Substitutions in an antibody against an alpha-amylase/branching enzyme C-terminal domain

The antibody covered a surface where hydrophobic strands meet a short helix and loops bearing acidic residues. This surface belongs to an alpha-amylase/branching enzyme C-terminal all beta domain-containing protein from Bacteroidota, and the sequence used may be just one domain of it.

Target sequence: MDEANKTIAFERNHLIFVFNFHPSNSIPGYKFPVPRSGAYRLILNSDDLAFGGHGRIDPNTTYISKNDGSGNKLSIYNTNRTAQVFERMV

Starting antibody Fv: VH: QVQLVQSGSEVKKPGASVKVSCKASGYRFPIHTISWVRQAPGQGLEWMGWILSVFGMKKYGNNLQGRVTVTTDTSTATAYMEVRSLTSDDTAVYYCARSSPYGRALSLDVWGQGTLVTVSS VL: DVVMTQSPLSLPVTLGQPASISCRSSQSLVYFDGDNQLNWFQQRPGQSPRRLIYKASNRASGVPDRFSGSGSGTTFTLKISRVEAEDVGIYYCMQNLQAPLTFGQGTKVEIK

Predicted structure:
Amino acid sequence: MDEANKTIAFERNHLIFVFNFHPSNSIPGYKFPVPRSGAYRLILNSDDLAFGGHGRIDPNTTYISKNDGSGNKLSIYNTNRTAQVFERMV
Amino acid sequence: QVQLVQSGSEVKKPGASVKVSCKASGYRFPIHTISWVRQAPGQGLEWMGWILSVFGMKKYGNNLQGRVTVTTDTSTATAYMEVRSLTSDDTAVYYCARSSPYGRALSLDVWGQGTLVTVSS
Amino acid sequence: DVVMTQSPLSLPVTLGQPASISCRSSQSLVYFDGDNQLNWFQQRPGQSPRRLIYKASNRASGVPDRFSGSGSGTTFTLKISRVEAEDVGIYYCMQNLQAPLTFGQGTKVEIK
Repeated sequence: MDEANKTIAFERNHLIFVFNFHPSNSIPGYKFPVPRSGAYRLILNSDDLAFGGHGRIDPNTTYISKNDGSGNKLSIYNTNRTAQVFERMV
Repeated sequence: QVQLVQSGSEVKKPGASVKVSCKASGYRFPIHTISWVRQAPGQGLEWMGWILSVFGMKKYGNNLQGRVTVTTDTSTATAYMEVRSLTSDDTAVYYCARSSPYGRALSLDVWGQGTLVTVSS
Repeated sequence: DVVMTQSPLSLPVTLGQPASISCRSSQSLVYFDGDNQLNWFQQRPGQSPRRLIYKASNRASGVPDRFSGSGSGTTFTLKISRVEAEDVGIYYCMQNLQAPLTFGQGTKVEIK
């Protein structure tokens, strides 16, 4: 958890959860660790217009992990007051 | 197999409340949205709201002005819908329907069998 | 709110003949990816609704190929190429572009 930015990322049941609880601070290029290298897709996004959000993220973006020497990382647009769920593409 | 099984029909008096259950099986319940849709006798479909338990999020349609509460129990994979302060205009079949996270949100791809709620004096 | 308008509201059909149902939306249903956020449902007498078409033109699993959807933007059509007896029921369009979800009024299809 990053308390200064009010963000948390974690893995549960092969899904990657990313939250931004900050009322106003969105983080472009937000990096967080993932357990396996590869391509990931966004499967749930609370910012979706259908859920009444602001629609700031293209749902078809593919996220490729990069190893920065300390492990595999993803980089995403972590929009304020939203939750995102990612799944590794097989 | 993906399935939604709803509680049985109910007869209520005006002013009472009703709570309908929707038991899900065959899929990852917390990441699929459950919507509630009602249909008065001889009438069309009316969307009432949705709930997505993984985010603790819900939203209601405009048609029932704060009289509706939706909840889930993730441990039993069950969604609930309660309508308070019933009137005869609330007589309808109430459906639950799920939406997959792998398609476009709120597409209502699997439906329950429906629960008839009759409100009469 | 996005208003969905179907026509006709009643459609008597002859077995083996084609049928066509229109749906119009009060605003474009095109999403970021160019897909139209329009669904068609069938409700047979005494049954719950069943999804036939999603994203305007994609058949849901298990739906016969005599059902097809078309259209873009604000105007959409459901076609049945050859009507069968089991196709009797009420057909609804629904938009899922944005909350609240809204349905058309329904089109009742019956054999004449």

All structures and binding effects here are model predictions, not experimental findings. Residues are numbered sequentially along each chain, without an antibody numbering scheme.

Initially, the heavy chain lay over the target's strand residues Leu15, Phe17, Ile43, Leu44, Ala83 and Val85 and its helix residues Ala50 and Phe51. The light chain reached the target's loops at Asp48, Gly55 and Pro59. Each variant was made from and compared with the template, the best design up to that point.

1. Heavy-chain serine 53 to leucine and light-chain aspartate 33 to lysine gave a predicted gain. Heavy-chain position 53 made no lasting target contact with either residue. The aspartate had only grazed target Asn60, whereas the lysine packed against target Asp58 and formed a salt bridge with it. Offering a positive charge to this acidic loop is the likelier explanation, although the substitutions were not separated. This variant became the template.

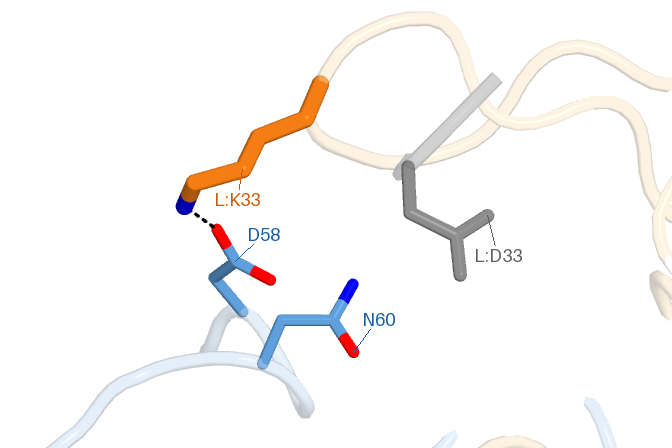
Light-chain aspartate 33 to lysine near target Asp58 and Asn60, with the old side chain gray, the new one orange and target residues blue. Throughout, dashed lines are the polar contacts of just the one model drawn; the text counts only contacts that most of the models share.

2. With heavy-chain isoleucine 31 to phenylalanine, heavy-chain tyrosine 102 to aspartate and light-chain alanine 99 to methionine, predicted binding was weaker. The phenylalanine traded target Leu44 for Phe17, and the methionine reached target Phe51. Tyr102 had packed against target Arg41, Ile43 and Glu87 and hydrogen-bonded to Glu87; the short aspartate kept none of this, which may have outweighed the new packing.

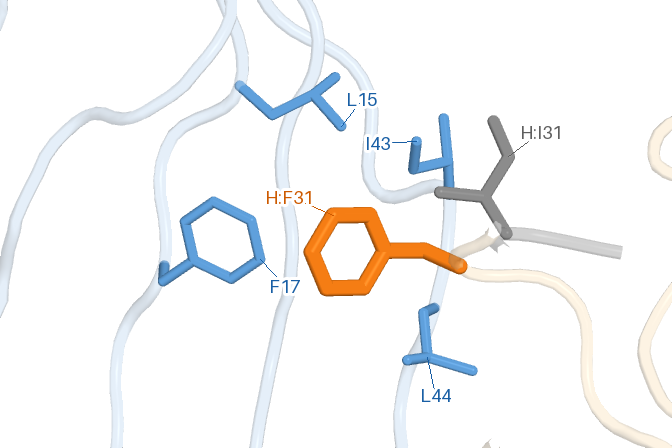
Heavy-chain isoleucine 31 to phenylalanine with target Leu15, Phe17, Ile43 and Leu44.

3. Heavy-chain threonine 33 to arginine and phenylalanine 55 to tyrosine brought a large predicted loss. The arginine only brushed target Ile43, Leu44 and Phe51. The tyrosine kept target Leu44 and Ala83 and gained Phe19, but gave up Ser46 and Val85. Both substitutions put polar groups near hydrophobic surface, and either could have been responsible.

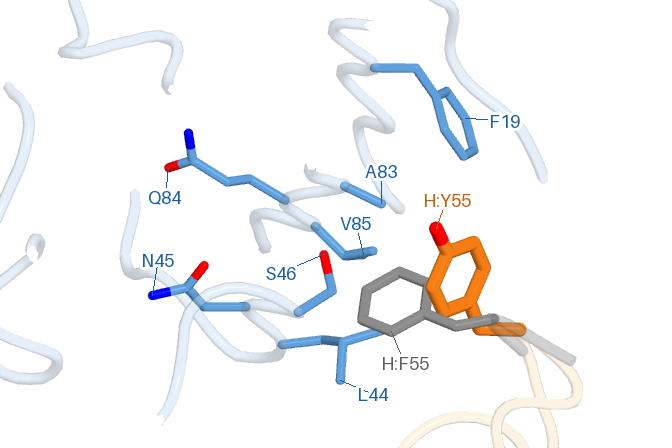
Heavy-chain phenylalanine 55 to tyrosine with target Phe19, Leu44, Ser46, Ala83 and Val85.

4. The variant carrying heavy-chain leucine 52 to histidine and light-chain phenylalanine 32 to asparagine ranked far lower. Leu52 had rested on target Leu44 and Phe51, and Phe32 on target Gly55, Ile57, Asp58 and Pro59. The variant could not be placed reliably on the target, so its contacts are unknown. Making two hydrophobic contact points polar at once may have been too disruptive.

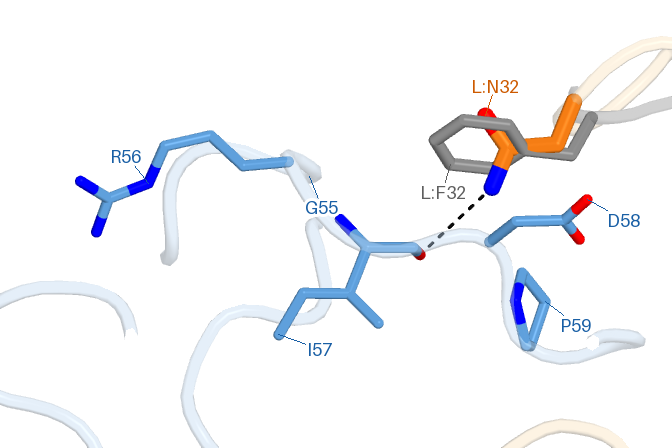
Light-chain phenylalanine 32 to asparagine beside the target loop from Gly55 to Pro59.

5. Heavy-chain arginine 104 to glycine left predicted affinity about level, and the template was retained. The arginine's salt bridge to target Asp48 disappeared, while light-chain Tyr31 gained a hydrogen bond to that aspartate. The new bond may have compensated, or the bridge may have been worth little, as is common for ion pairs exposed to water.

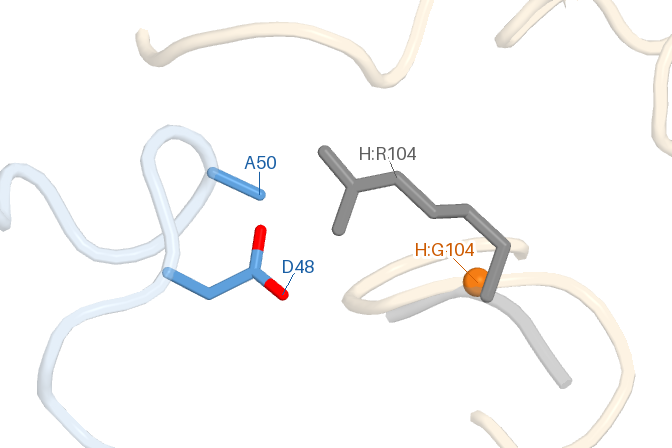
Heavy-chain arginine 104 to glycine with target Asp48 and Ala50.

6. Predicted affinity fell with heavy-chain tyrosine 102 to arginine, heavy-chain arginine 104 to aspartate and light-chain tyrosine 31 to arginine. Arg102 formed a salt bridge with target Glu87 but sat close to the like charge of target Arg41. Arg31 paired with target Asp48, which position 104 no longer held, but lost the tyrosine's packing and backbone hydrogen bond at target Leu49. Light-chain Lys33 also lost its bridge. The new ion pairs apparently could not cover these costs.

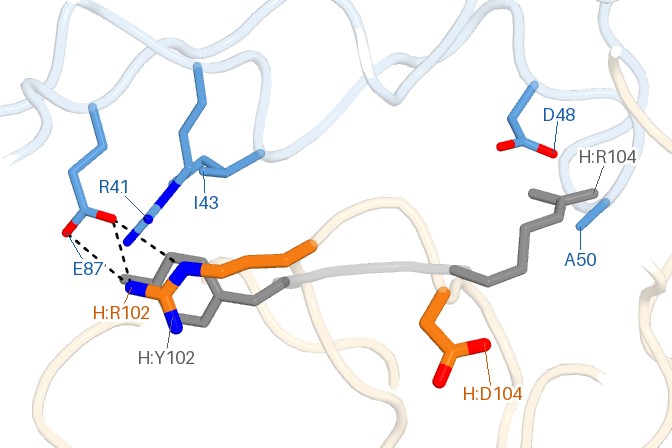
Heavy-chain tyrosine 102 to arginine and arginine 104 to aspartate with target Arg41, Ile43, Asp48 and Glu87.

7. Heavy-chain leucine 52 to lysine, on its own, made predicted binding much weaker. The lysine still touched target Leu44 and added a hydrogen bond to the backbone of target Ile43, but lost the leucine's contact with target Phe51. Burying a charge means stripping away its water, and one hydrogen bond probably could not repay that cost.

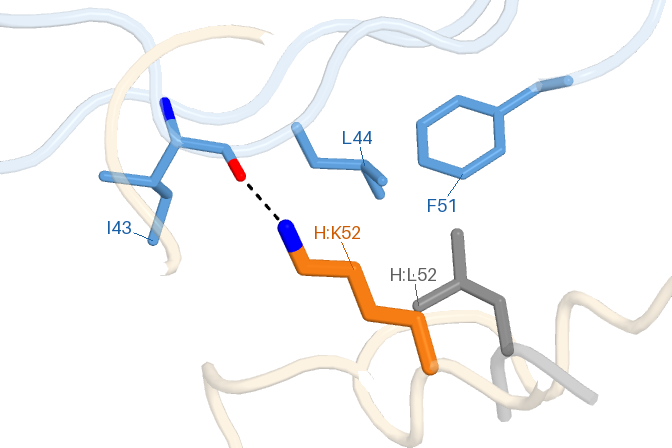
Heavy-chain leucine 52 to lysine with target Ile43, Leu44 and Phe51.

8. Light-chain phenylalanine 32 to glutamate produced a large predicted loss. Of the ring's four packing partners, only target Pro59 remained. The glutamate hydrogen-bonded to target Asn60 but placed its negative charge near target Asp58, and heavy-chain contacts shifted too. Lost packing and repulsion probably acted together.

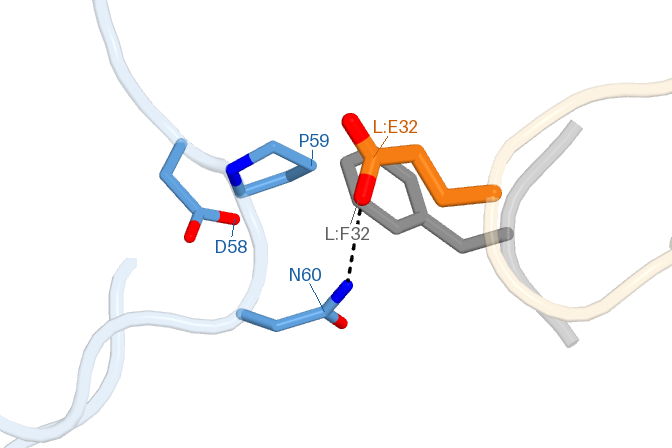
Light-chain phenylalanine 32 to glutamate with target Asp58, Pro59 and Asn60, the old binder overlaid on the new pose.

9. Light-chain phenylalanine 32 to valine with leucine 97 to tyrosine ranked lower. Valine reached only target Asp58, and neighboring Lys33 lost its salt bridge. Tyr97 still packed on target Leu49 but lacked the leucine's backbone hydrogen bond to target Ala50. Position 32 may need breadth as well as hydrophobicity, though either substitution could have contributed.

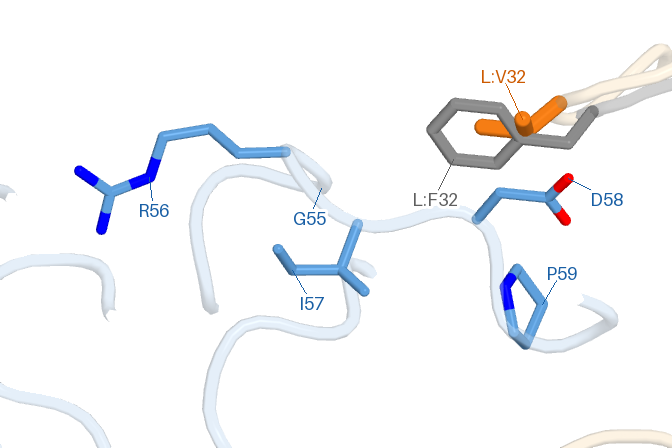
Light-chain phenylalanine 32 to valine beside the target loop from Gly55 to Pro59.

10. Combining heavy-chain arginine 28 to tyrosine, heavy-chain tyrosine 102 to serine and light-chain tyrosine 31 to phenylalanine weakened predicted binding. Tyr28 packed on target Asn13 and Leu15, where the template's arginine had no stable contact. Ser102, however, only grazed target Arg41. Phe31 kept its packing on target Leu49 and Pro59, but lost target Asp48 and the hydrogen bond to the Leu49 backbone. Losing one or both original tyrosines plausibly explains the result.

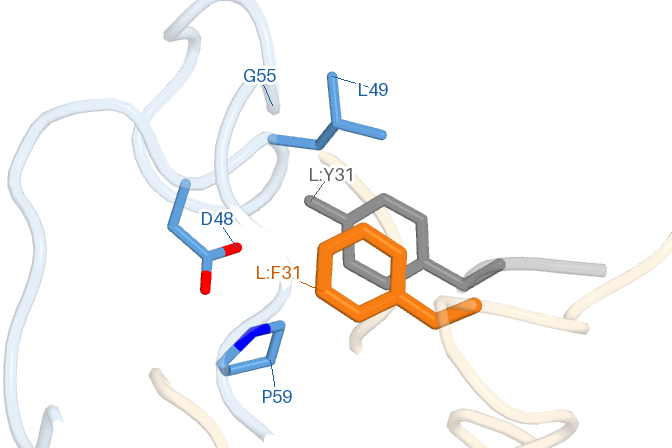
Light-chain tyrosine 31 to phenylalanine with target Asp48, Leu49, Gly55 and Pro59.

11. Light-chain asparagine 96 to methionine lowered predicted affinity. The asparagine had scarcely reached target Ala50, and the methionine made no lasting contact, so direct interactions explain little. Heavy-chain Pro101 lost target Ile43 and Leu44, and heavy-chain Ala105 lost target Phe51, suggesting an indirect disturbance of the third heavy-chain binding loop.

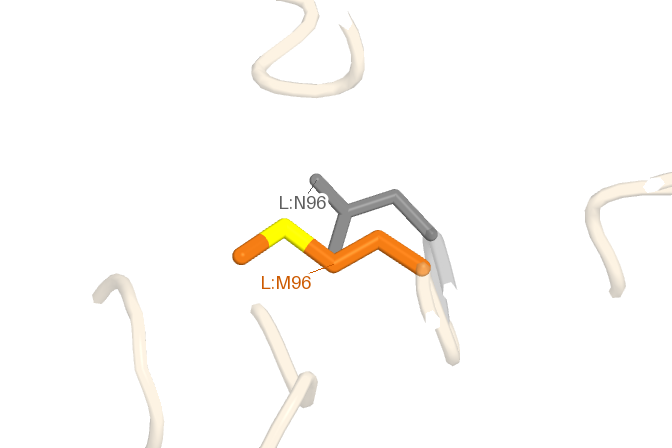
Light-chain asparagine 96 to methionine, with no target residue near enough to be drawn.

12. A predicted loss followed light-chain tyrosine 31 to isoleucine and glutamine 98 to isoleucine. Ile98 packed on target Leu49 as the glutamine had. Ile31 kept none of the tyrosine's contacts with target Asp48, Leu49 and Pro59. Its shorter reach and lack of a hydroxyl are the more likely cause.

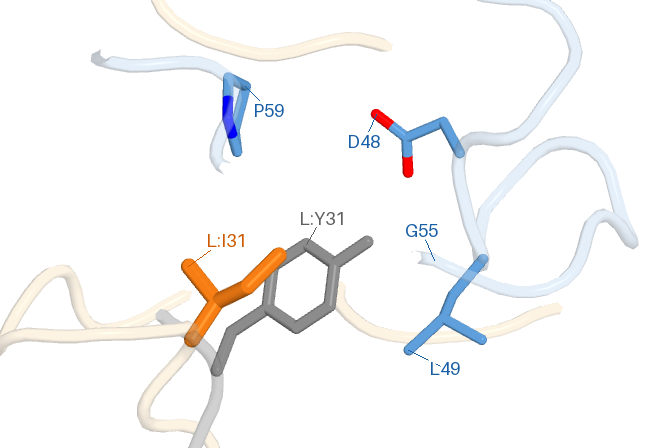
Light-chain tyrosine 31 to isoleucine with target Asp48, Leu49, Gly55 and Pro59.

13. Heavy-chain phenylalanine 55 to leucine raised predicted affinity. Both side chains packed on target Ala83 and Val85, but the leucine exchanged target Leu44 and Ser46 for Phe17 and Phe19. A smaller, branched side chain seems to fit this hydrophobic patch better than a flat ring. Light-chain Tyr31 also gained a hydrogen bond to target Asp48. This variant became the template.

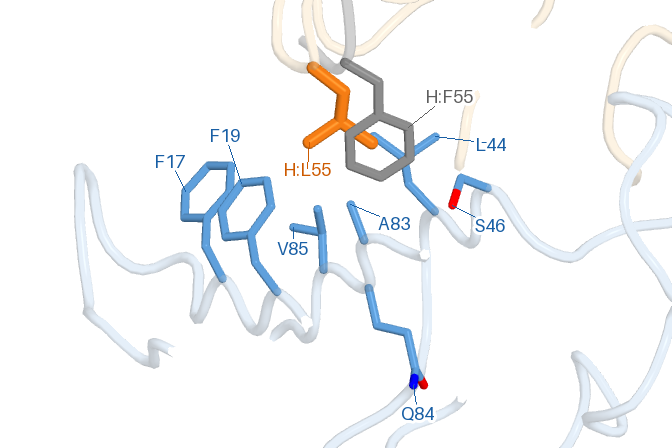
Heavy-chain phenylalanine 55 to leucine with target Phe17, Phe19, Leu44, Ser46, Ala83 and Val85.

14. Heavy-chain leucine 55 to phenylalanine, together with methionine 57 to leucine, ranked lower. The restored ring touched target Ala83 and Val85 but missed Phe17 and Phe19. Met57 had packed on target Ser46 and Phe51, whereas the shorter leucine only skimmed Ser46. The result agreed with variant 13, leaving the separate cost of losing Met57 uncertain.

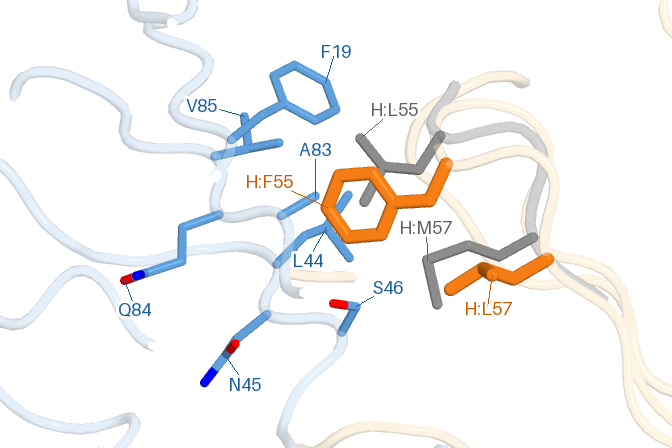
Heavy-chain leucine 55 to phenylalanine and methionine 57 to leucine with target Phe19, Ser46, Ala83 and Val85.

15. Light-chain aspartate 35 to asparagine made no clear difference to predicted binding and was not kept. The aspartate's hydrogen bond to target Asn60 gave way to a glancing contact, and light-chain Tyr31 lost its bond to target Asp48. Neither bond appeared essential.

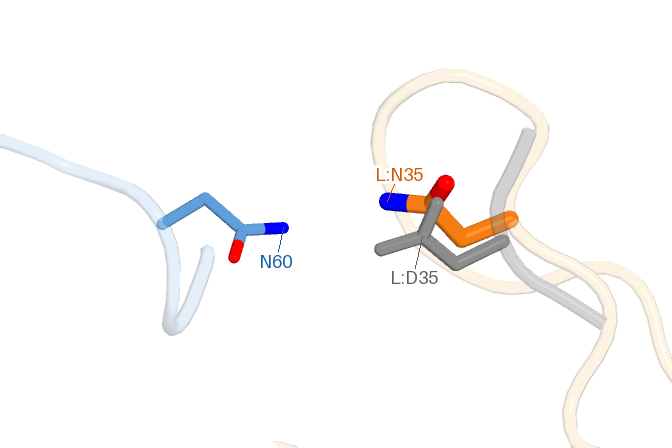
Light-chain aspartate 35 to asparagine beside target Asn60.

16. Pairing light-chain aspartate 35 to asparagine with glutamine 37 to leucine left the ranking about even, so the template stood. Asn35 again only brushed target Asn60, and neither residue at position 37 had a lasting target contact. Light-chain Tyr31 lost its hydrogen bonds to target Asp48 and Leu49, suggesting that its packing may matter more than those bonds.

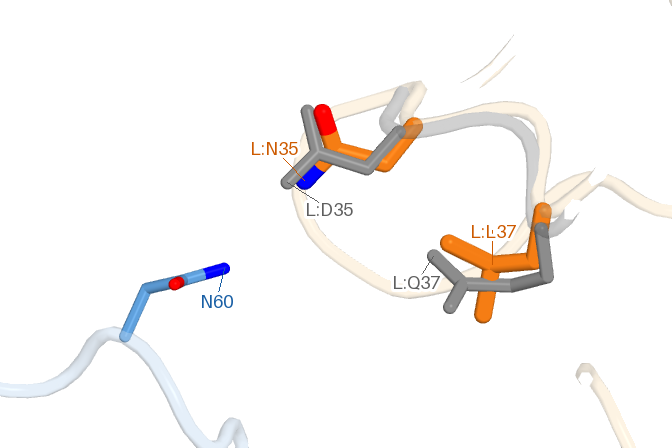
Light-chain aspartate 35 to asparagine and glutamine 37 to leucine, shown with target Asn60.

17. With heavy-chain alanine 105 to valine, light-chain aspartate 35 to asparagine and light-chain proline 100 to glutamine, predicted binding was stronger. Valine kept the alanine's contact with target Phe51, perhaps filling the space more fully. Asn35 grazed target Asn60, and position 100 had no stable target contact before or after. Heavy-chain Arg28 gained contacts with target Asn13 and Leu15. Since Asn35 alone had been neutral, the other two substitutions are the likelier contributors. All three entered the template.

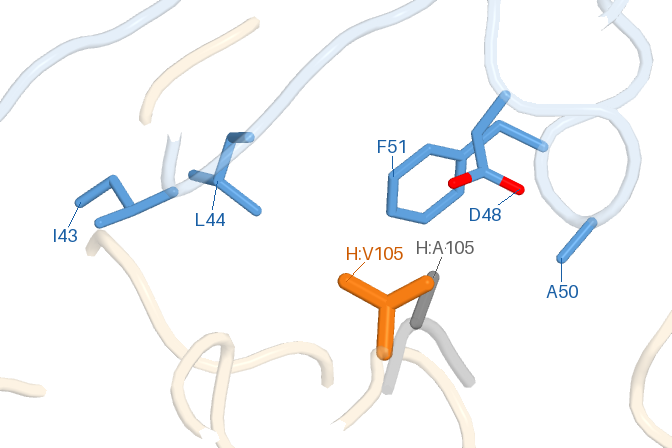
Heavy-chain alanine 105 to valine with target Ile43, Leu44, Asp48, Ala50 and Phe51.

18. Heavy-chain arginine 28 to glutamine left predicted affinity essentially unchanged and was not carried forward. The arginine had hydrogen-bonded to the backbone of target Asn13, packed on target Leu15 and formed a salt bridge with target Glu87. The glutamine retained none of these, so they apparently added little net benefit.

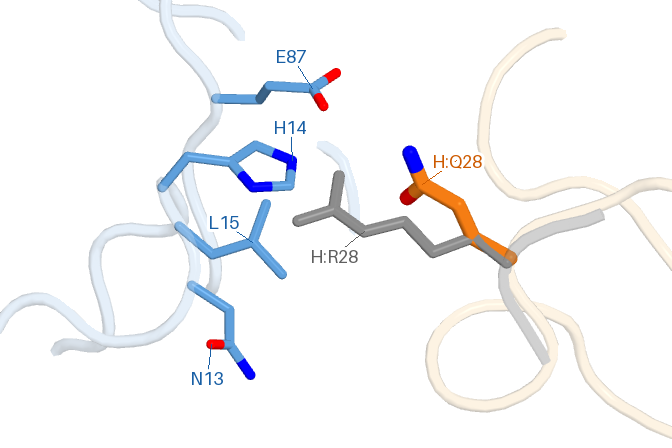
Heavy-chain arginine 28 to glutamine with target Asn13, His14, Leu15 and Glu87.

Variant 17 was the best design overall, ranking far above the start with a confidently predicted interface. It carried heavy-chain Leu53, Leu55 and Val105 and light-chain Lys33, Asn35 and Gln100.

Final design: VH: QVQLVQSGSEVKKPGASVKVSCKASGYRFPIHTISWVRQAPGQGLEWMGWILLVLGMKKYGNNLQGRVTVTTDTSTATAYMEVRSLTSDDTAVYYCARSSPYGRVLSLDVWGQGTLVTVSS VL: DVVMTQSPLSLPVTLGQPASISCRSSQSLVYFKGNNQLNWFQQRPGQSPRRLIYKASNRASGVPDRFSGSGSGTTFTLKISRVEAEDVGIYYCMQNLQAQLTFGQGTKVEIK

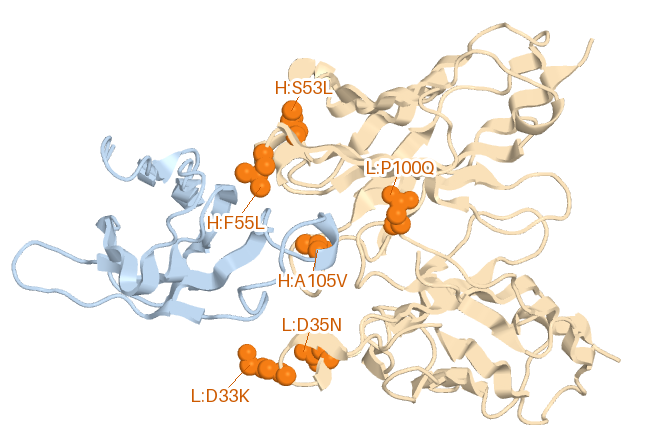
The whole final complex, with the target pale blue, the binder pale orange and side chains that differ from the start as orange spheres.

Against this target, the predictions favor hydrophobic coverage of the strands and helix. The clearest heavy-chain preferences were Leu52 against target Leu44 and Leu55 against target Phe17, Ala83 and Val85. Heavy-chain Trp50, Met57, Val105 and Leu106 surrounded target Phe51, although their individual contributions were not isolated.

On the target's loops, the predictions favor a broad aromatic ring at light-chain position 32 and, probably, a positive charge at position 33 facing target Asp58. Tyrosine also appeared preferable at light-chain position 31, against target Leu49 and Pro59, and at heavy-chain position 102, across target Arg41, Ile43 and Glu87, though each was only replaced alongside other substitutions.

The predictions argue against a charge at heavy-chain position 52, an acid at light-chain position 32 and methionine at light-chain position 96. They give little reason to prioritize the salt bridges of heavy-chain Arg28 and Arg104, each of which could be removed without a clear predicted loss.